Student: A phenylalanine in one of the target's loops lies against several antibody side chains at once. The target is a YdaS family helix-turn-helix protein from Sutterellaceae, and the binder is an antibody Fv.

Target: MELSDYWHSLPLAEKERFAKDCGVSKGHMSNVVYGFRKASAELAIKIEKRSRGLVRREKVAPHVEW

Starting design: VH: QVQLQQSGAEVKKPGESLKISCKGSGYTFTDYFIGWVRQMPGKGLEWMGIIQPKESLTRYSPSFQGQVTISADKSISTAYMQWSSLKASDTAMYYCARADDDTPTPGENNGAGQFLIWGQGTMVTVSS VL: DIQMTQSPSTLSASVGDRVTITCRASQSRSLYLAWYQQKPGKAPKLLIYQATKLLSGVPSRFSGSESGTEFTLTISSLQPDDFATYYCQQRYKALYTFGQGTKLEIK

Co-folded model of the target and the binder:
Amino acid sequence: MELSDYWHSLPLAEKERFAKDCGVSKGHMSNVVYGFRKASAELAIKIEKRSRGLVRREKVAPHVEW
Amino acid sequence: QVQLQQSGAEVKKPGESLKISCKGSGYTFTDYFIGWVRQMPGKGLEWMGIIQPKESLTRYSPSFQGQVTISADKSISTAYMQWSSLKASDTAMYYCARADDDTPTPGENNGAGQFLIWGQGTMVTVSS
Amino acid sequence: DIQMTQSPSTLSASVGDRVTITCRASQSRSLYLAWYQQKPGKAPKLLIYQATKLLSGVPSRFSGSESGTEFTLTISSLQPDDFATYYCQQRYKALYTFGQGTKLEIK
């Protein structure tokens, strides 16, 4: 599942909570989702963990060698 | 009330520079993206680019990359489009539009990243 | 790049007709597909987002559907106010692409 698909399926309150659980602001997560910024390897790992494996780190940060 | 107010119509000559504006009011300007759309006379809509105003992060359509500059001044809630050297083919209506970044709580309108709120348009005419 | 083909370019119809406008996308991304209405001299108006979700305040005679990469806008019983140009639009992240448009005219 792509990060964008996962993110846009969440209600606003869940978006805020998901970003916080990944250690970033909602605004930074949105920048990554829309492709304005690349996710760090650390963020990609947290996204995979907090999405319960639905969003894979390799898809979030394809620029990183895994 | 949420509004995007665009600057007035422009009549220019080829080679002149131009900067048109899109002022947002009735909302927190830095919370939403601003996109720009061109419509040539009698033609369809063409997306030109988008800005995230909080950090001035931009993306351009490949067709417009290097042709225009999109910017914002968040201190006055205003987005801009700028040409360094206008061409006659730049004659068009230019719209700014606000994209919501999220689906709101049930019962609220939200474009889910689509262009929900539009400016009235700025007509730019470039002729000798 | 998002690639989209909208058809037909022009559609002639009468008040009361059922009309269908089609958009083919290069990828099936229903979460990112929208339909807009534009009347002469006015800014476009969002009608449908996420392929099928009707914006609040838009008449229920408008509906959106999808089948694979084919997306449709349907007006169940055409009203005089519905004669306009319609655009599909798809995005991928912060990149947006409009279809070519369909002008809906009085027959």
């Amino acid at each position: 599942m792509e990060l964008s698909d996962y993110w846009h399926s969440l209600p606003l309150a869940e978006k805020e909570r998901f970003a916080k659980d990944c250690g970033v602001s909602k605004g930074h997560m949105s920048n990554v989702v829309y492709g304005f910024r690349k996710a760090s390897a650390e963020l990609a790992i947290k996204i995979e963990k907090r999405s319960r494996g639905l969003v894979r780190r390799e898809k979030v940060a394809p620029h990183v060698e895994w | 009330q949420v509004q995007l107010q665009q600057s007035g119509a422009e009549v220019k000559k080829p080679g002149e520079s131009l900067k048109i504006s899109c002022k947002g009011s009735g909302y927190t300007f830095t919370d939403y993206f601003i996109g720009w759309v061109r419509q040539m006379p009698g033609k369809g809509l063409e997306w030109m680019g988008i800005i995230q105003p909080k950090e001035s992060l931009t993306r351009y359509s490949p067709s417009f990359q290097g042709q225009v500059t999109i910017s914002a001044d968040k201190s006055i809630s205003t987005a801009y489009m700028q040409w360094s050297s206008l061409k006659a083919s730049d004659t068009a209506m230019y719209y700014c539009a606000r994209a919501d970044d999220d689906t709101p709580t049930p019962g609220e309108n939200n474009g889910a990243g689509q262009f929900l709120i539009w400016g009235q348009g700025t007509m730019v005419t470039v002729s000798s | 790049d998002i690639q989209m083909t909208q058809s037909p370019s022009t559609l002639s119809a009468s008040v009361g007709d059922r009309v269908t406008i089609t958009c083919r996308a290069s990828q099936s991304r229903s979460l990112y597909l929208a339909w807009y209405q534009q009347k002469p001299g006015k800014a476009p108006k969002l009608l449908i987002y996420q392929a099928t979700k009707l914006l609040s305040g838009v008449p229920s005679r408008f509906s959106g559907s999808e089948s694979g990469t084919e997306f449709t806008l349907t007006i169940s019983s055409l009203q005089p106010d519905d004669f306009a140009t319609y655009y599909c639009q798809q995005r991928y992240k912060a990149l947006y692409t409009f279809g070519q448009g369909t002008k809906l005219e009085i027959k």

How should I read the rounds?

Tutor: Structures and binding effects alike come from computation, not experiment. HC and LC mark the antibody's heavy and light chains, each numbered sequentially; unprefixed residues, like that phenylalanine, F36, are the target's. Each round is compared with the current lead, initially the starting design.

Student: First comes HC I50->V + HC L57->F. Both old side chains touch F36, and the leucine also meets R37.

Tutor: The predicted effect is negative. HC F57 adds contact with N31, but the shorter valine loses F36, perhaps leaving that ring less snugly held.

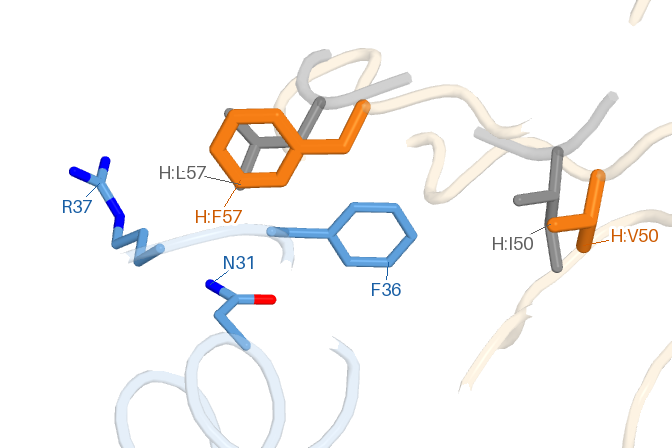
HC I50->V + HC L57->F near N31, F36 and R37, with old side chains gray, new ones orange and target residues blue. Throughout, dashed lines are the polar contacts of just the one model drawn; only those that persist from model to model count as bonds in the text.

Student: What about HC L57->R + HC R59->A? HC R59 lies against F36 and hydrogen-bonds to G35's backbone.

Tutor: Predicted affinity is about unchanged, so the lead stays. HC R57 bonds to F36's backbone, possibly offsetting the lost G35 bond, but brings positive charge near R37.

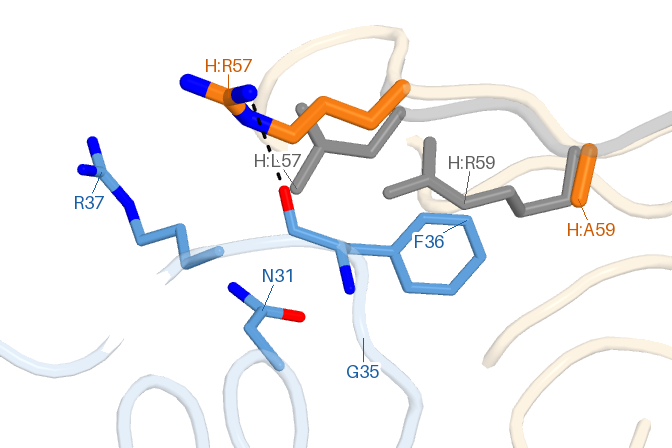
HC L57->R + HC R59->A beside G35, F36 and R37.

Student: Next is LC R91->P + LC Y92->D. The arginine bonds to H8 and touches Y34; the tyrosine grazes E2.

Tutor: That is a far poorer predicted binder. Neither replacement holds the target, and LC A94 loses its backbone bond to Y34. Proline may distort the loop.

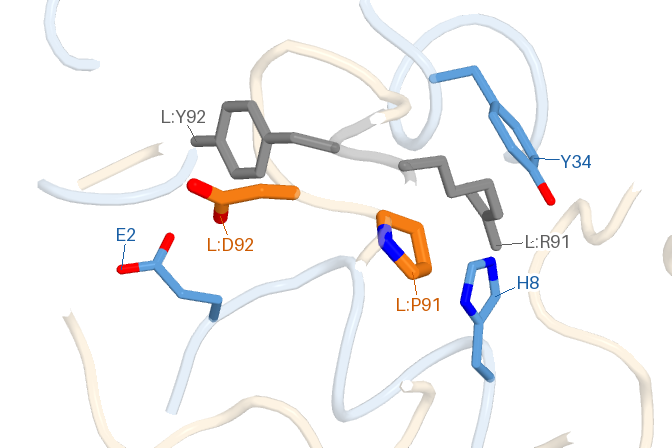
LC R91->P + LC Y92->D with E2, H8 and Y34.

Student: And HC Q52->E + LC L31->R? The glutamine bonds to N31 and touches F36, while the leucine meets D5.

Tutor: Predicted affinity is higher, and this becomes the current lead. HC E52 keeps only F36, and LC R31 has no lasting contact, so the contacts don't explain the gain.

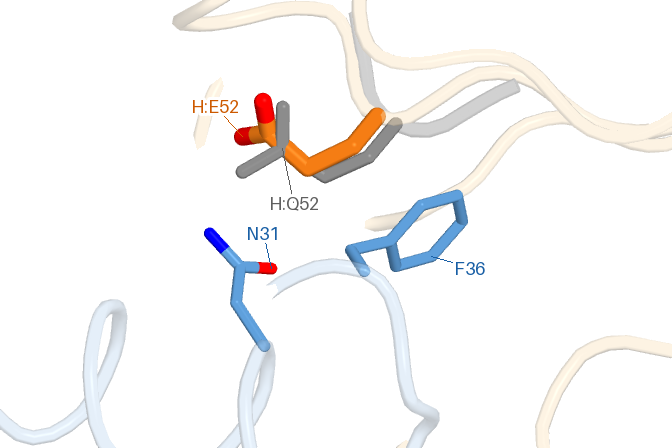
HC Q52->E beside N31 and F36.

Student: Then HC D101->W + HC D102->Y? In this lead, the first aspartate bonds to W7 and Y34; the second touches L12 and pairs with K26.

Tutor: By the model, it is far less likely to bind. The rings rest against S30, Y34 and K26, but probably cannot compensate for the lost hydrogen bonds and salt bridge.

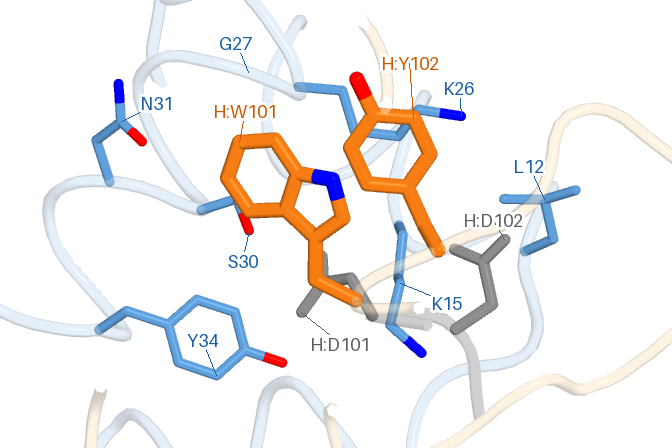
HC D101->W + HC D102->Y near K26, S30 and Y34.

Student: How about LC Y32->L + LC R91->L? The tyrosine bonds to S4 and D5 and leans on H8, the arginine's bonding partner.

Tutor: The predicted effect is strongly negative. Both leucines touch Y34, but their side chains cannot hydrogen-bond, which this polar helix face seems to require.

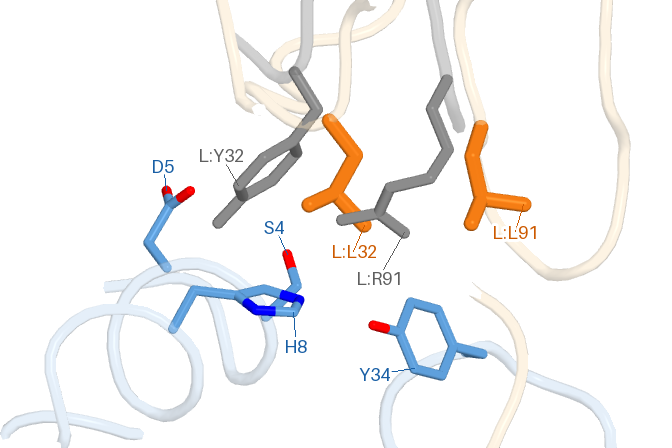
LC Y32->L + LC R91->L with S4, D5, H8 and Y34.

Student: Now HC E52->Q + HC T103->I + HC P104->V + HC T105->V. Only the glutamate has a steady contact, with F36.

Tutor: This is a poorer predicted binder, although glutamine regains the N31 bond. The other three stay off the target; losing proline might loosen their loop.

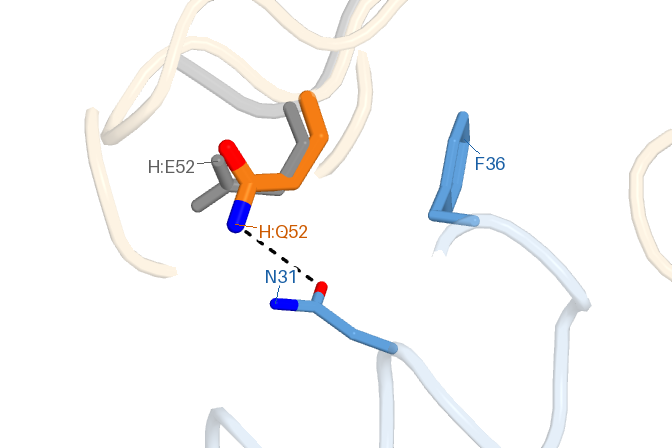
HC E52->Q beside N31 and F36.

Student: What of HC K54->E + HC G111->L, where neither old residue holds the target?

Tutor: The predicted effect is positive, and both edits join the current lead. Neither makes a steady contact, so any benefit is presumably indirect, perhaps from leucine restricting a flexible loop.

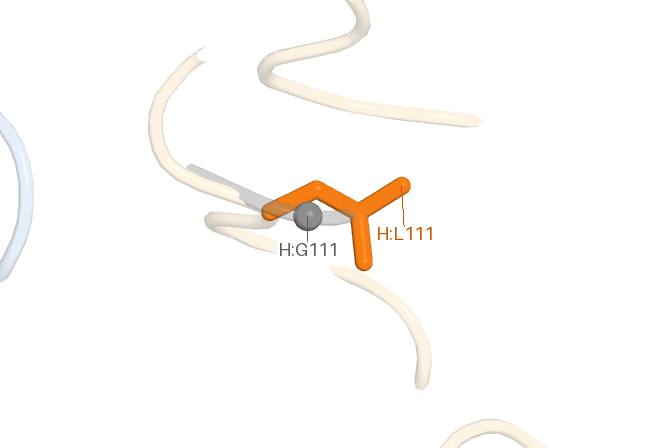
HC G111->L, with no target residue close enough to draw.

Student: Next, HC F33->Y + HC D102->N + HC N109->S + LC K93->G. The phenylalanine touches Y34 and F36, the aspartate meets L12 and now pairs with K15, the asparagine has no steady partner, and the lysine touches Y34.

Tutor: It is more likely to bind, by the model, so all four carry forward. HC Y33 keeps the ring contacts and adds hydrogen bonds to S30 and N31. HC N102 bonds to K15 and L10's backbone, while LC G93 only brushes Y34. The added hydroxyl plausibly helps, but isn't tested alone.

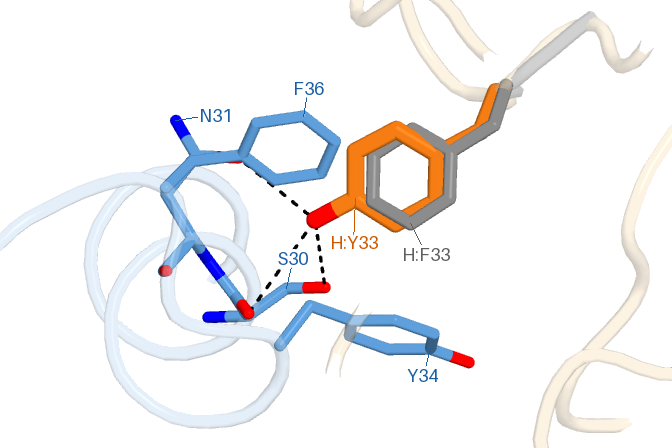
HC F33->Y among S30, N31, Y34 and F36.

Student: And HC Y33->H + HC E52->Q + HC E108->R + HC A112->S? Besides the tyrosine's contacts, HC E52 grazes N31, HC E108 touches P11 and bonds to L12's backbone, and HC A112 meets H8.

Tutor: Predicted affinity is much lower. Histidine keeps the ring contacts without the hydrogen bonds, and arginine loses L12. Those losses probably outweigh glutamine's bond to N31.

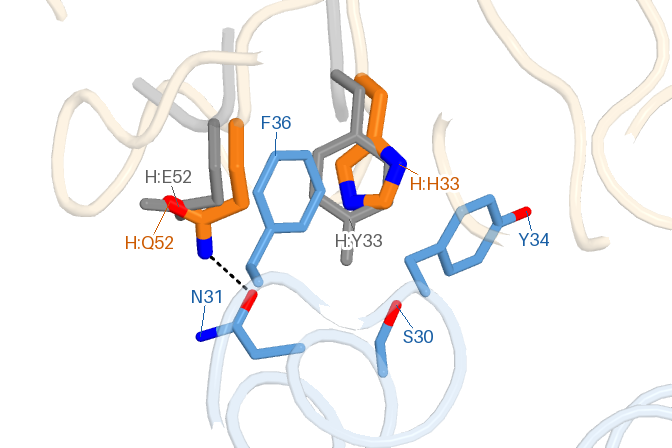
HC Y33->H + HC E52->Q with S30, N31, Y34 and F36.

Student: What happens with HC Y33->D + HC E55->S? That glutamate forms a salt bridge with R37.

Tutor: It is a much poorer predicted binder. The model cannot place it reliably, so new contacts are unknown. Removing both a ring and a charge pair may undermine the grip around F36.

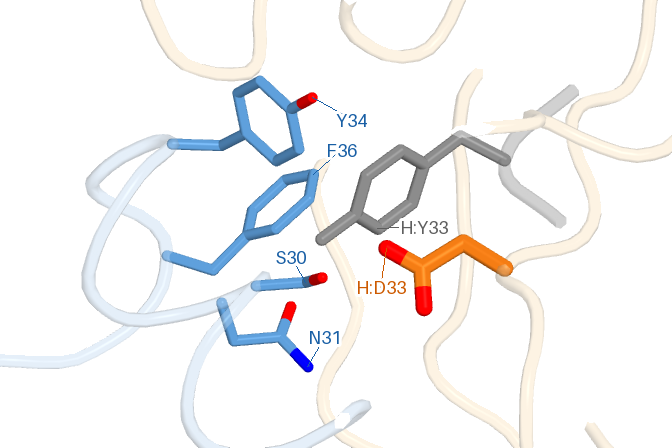
HC Y33->D with S30, N31, Y34 and F36.

Student: Then HC Y33->G + HC N102->R + HC G113->D + LC Y32->E? These bond, respectively, to S30 and N31, L10 and K15, Y34, and S4 and D5.

Tutor: Predicted affinity is far lower, again without a trustworthy arrangement. Losing both tyrosines is a plausible cause, though the edits cannot be separated.

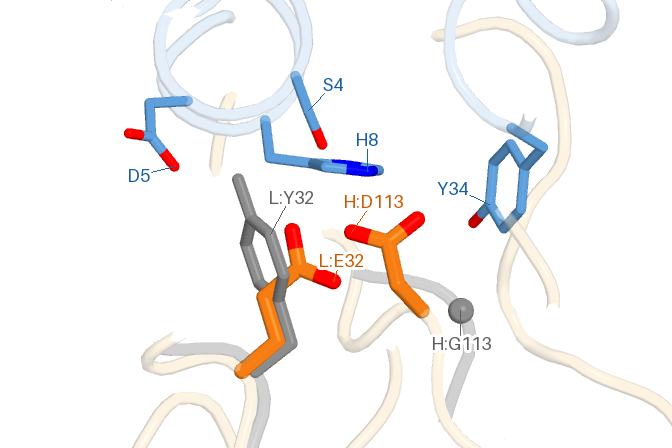
LC Y32->E + HC G113->D laid onto the earlier design's pose, near S4, D5, H8 and Y34.

Student: How about HC E54->K + HC N102->D? The glutamate has no steady partner; the asparagine holds L10, L12 and K15.

Tutor: The predicted effect is roughly neutral, and the lead stands. Aspartate trades the L10 bond for a K15 salt bridge. Both edits restore starting residues, suggesting the earlier gains came from elsewhere, unless these two cancel.

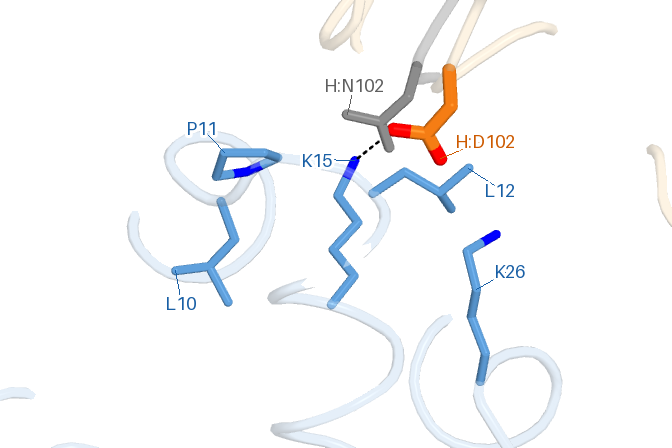
HC N102->D near L10, L12 and K15.

Student: Next is HC L57->R + LC G93->D. The leucine lies against F36 and R37; the glycine skims Y34.

Tutor: The model finds this less likely to bind. Arginine again bonds to F36's backbone near R37's like charge, and aspartate touches Y34. That arginine appeared in a neutral round, so repulsion alone is an unconvincing explanation.

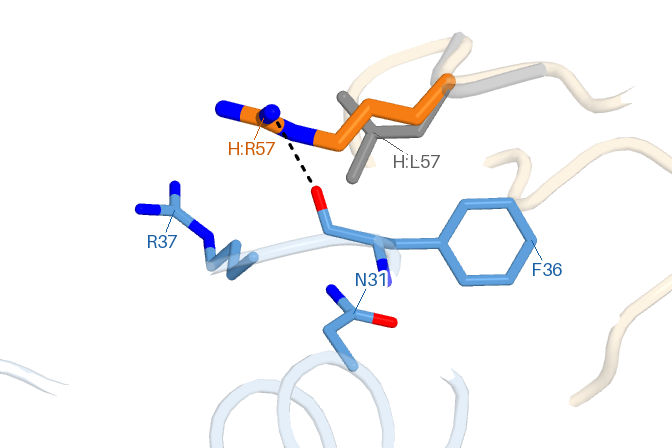
HC L57->R beside N31, F36 and R37.

Student: And HC A112->M + LC Y32->E? Both old residues touch H8, and the tyrosine bonds to S4 and D5.

Tutor: Predicted affinity ends up much lower. Methionine keeps H8, but glutamate loses the tyrosine's bonds and sits near D5, which likely repels it.

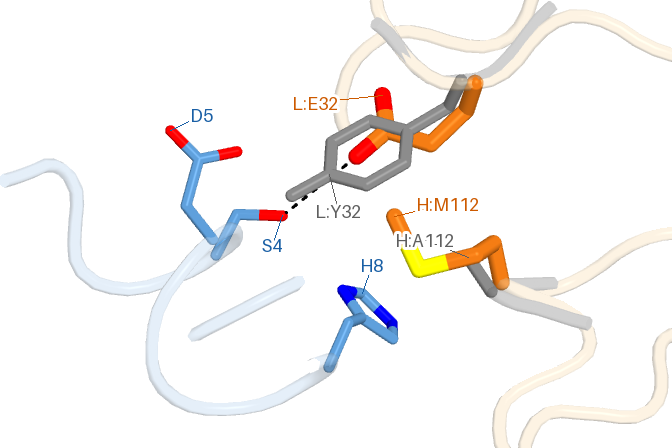
LC Y32->E + HC A112->M with S4, D5 and H8.

Student: What about HC Y33->H + HC R59->K + HC A112->Y + LC A94->T? The tyrosine bonds to S30 and N31, the arginine to G35 and LC A94 to Y34, while HC A112 touches H8.

Tutor: The predicted effect is sharply negative. Threonine keeps its backbone bond, but the S30, N31 and G35 bonds vanish. LC Y32 and LC R91 also lose bonds, perhaps crowded by the new tyrosine against H8.

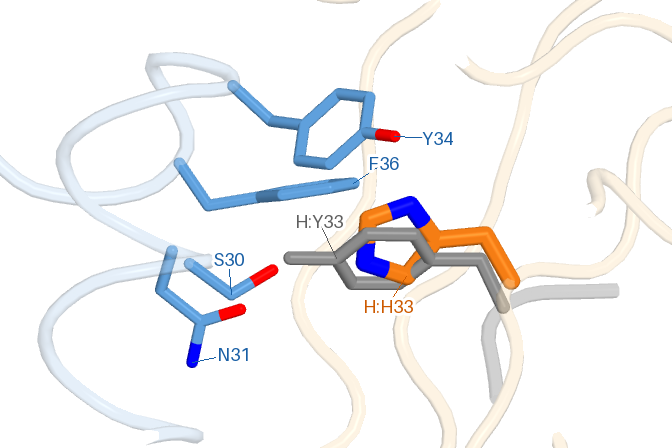
HC Y33->H among S30, N31, Y34 and F36.

Student: And HC E52->H + HC N102->I + LC G93->Y + LC A94->E? The glutamate grazes N31, the asparagine bonds to L10 and K15, the glycine skims Y34, and the alanine touches Y34 and F36.

Tutor: This is far less likely to bind, by the model. Histidine bonds to N31 and tyrosine meets Y34, but isoleucine keeps only L12, and LC Y32 loses contact with S4. Lost polar contacts may be responsible.

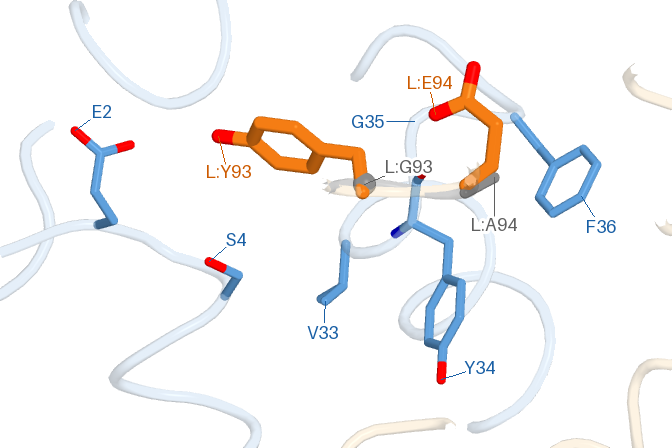
LC A94->E + LC G93->Y near S4, Y34 and F36.

Student: Which design comes out best?

Tutor: The lead from round nine, a far better predicted binder than the start, with a confidently modelled interface. It carries HC F33->Y + HC Q52->E + HC K54->E + HC D102->N + HC N109->S + HC G111->L + LC L31->R + LC K93->G.

Final design: VH: QVQLQQSGAEVKKPGESLKISCKGSGYTFTDYYIGWVRQMPGKGLEWMGIIEPEESLTRYSPSFQGQVTISADKSISTAYMQWSSLKASDTAMYYCARADDNTPTPGESNLAGQFLIWGQGTMVTVSS VL: DIQMTQSPSTLSASVGDRVTITCRASQSRSRYLAWYQQKPGKAPKLLIYQATKLLSGVPSRFSGSESGTEFTLTISSLQPDDFATYYCQQRYGALYTFGQGTKLEIK

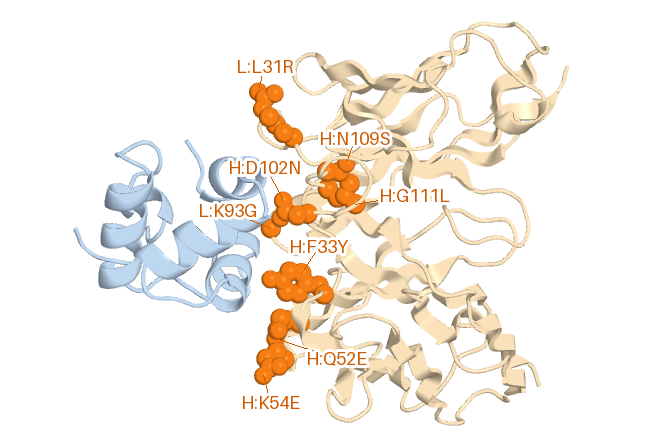
The final complex, with the target pale blue, the binder pale orange and side chains differing from the start as orange spheres.

Student: So what does this target want?

Tutor: The predictions favor enclosing Y34 and F36 with HC Y33, whose hydroxyl can also reach S30 and N31, and nonpolar HC I50, HC L57 and LC A94. Around that core they favor polar partners: LC Y32 for S4 and D5, LC R91 for H8, HC D101 for Y34, HC E55 for R37, and asparagine or aspartate at HC 102 for K15. They disfavor replacing either tyrosine, putting an acid beside D5, or trading those hydrogen bonds for hydrophobic bulk. Since edits always came in groups, each single-position preference remains an inference.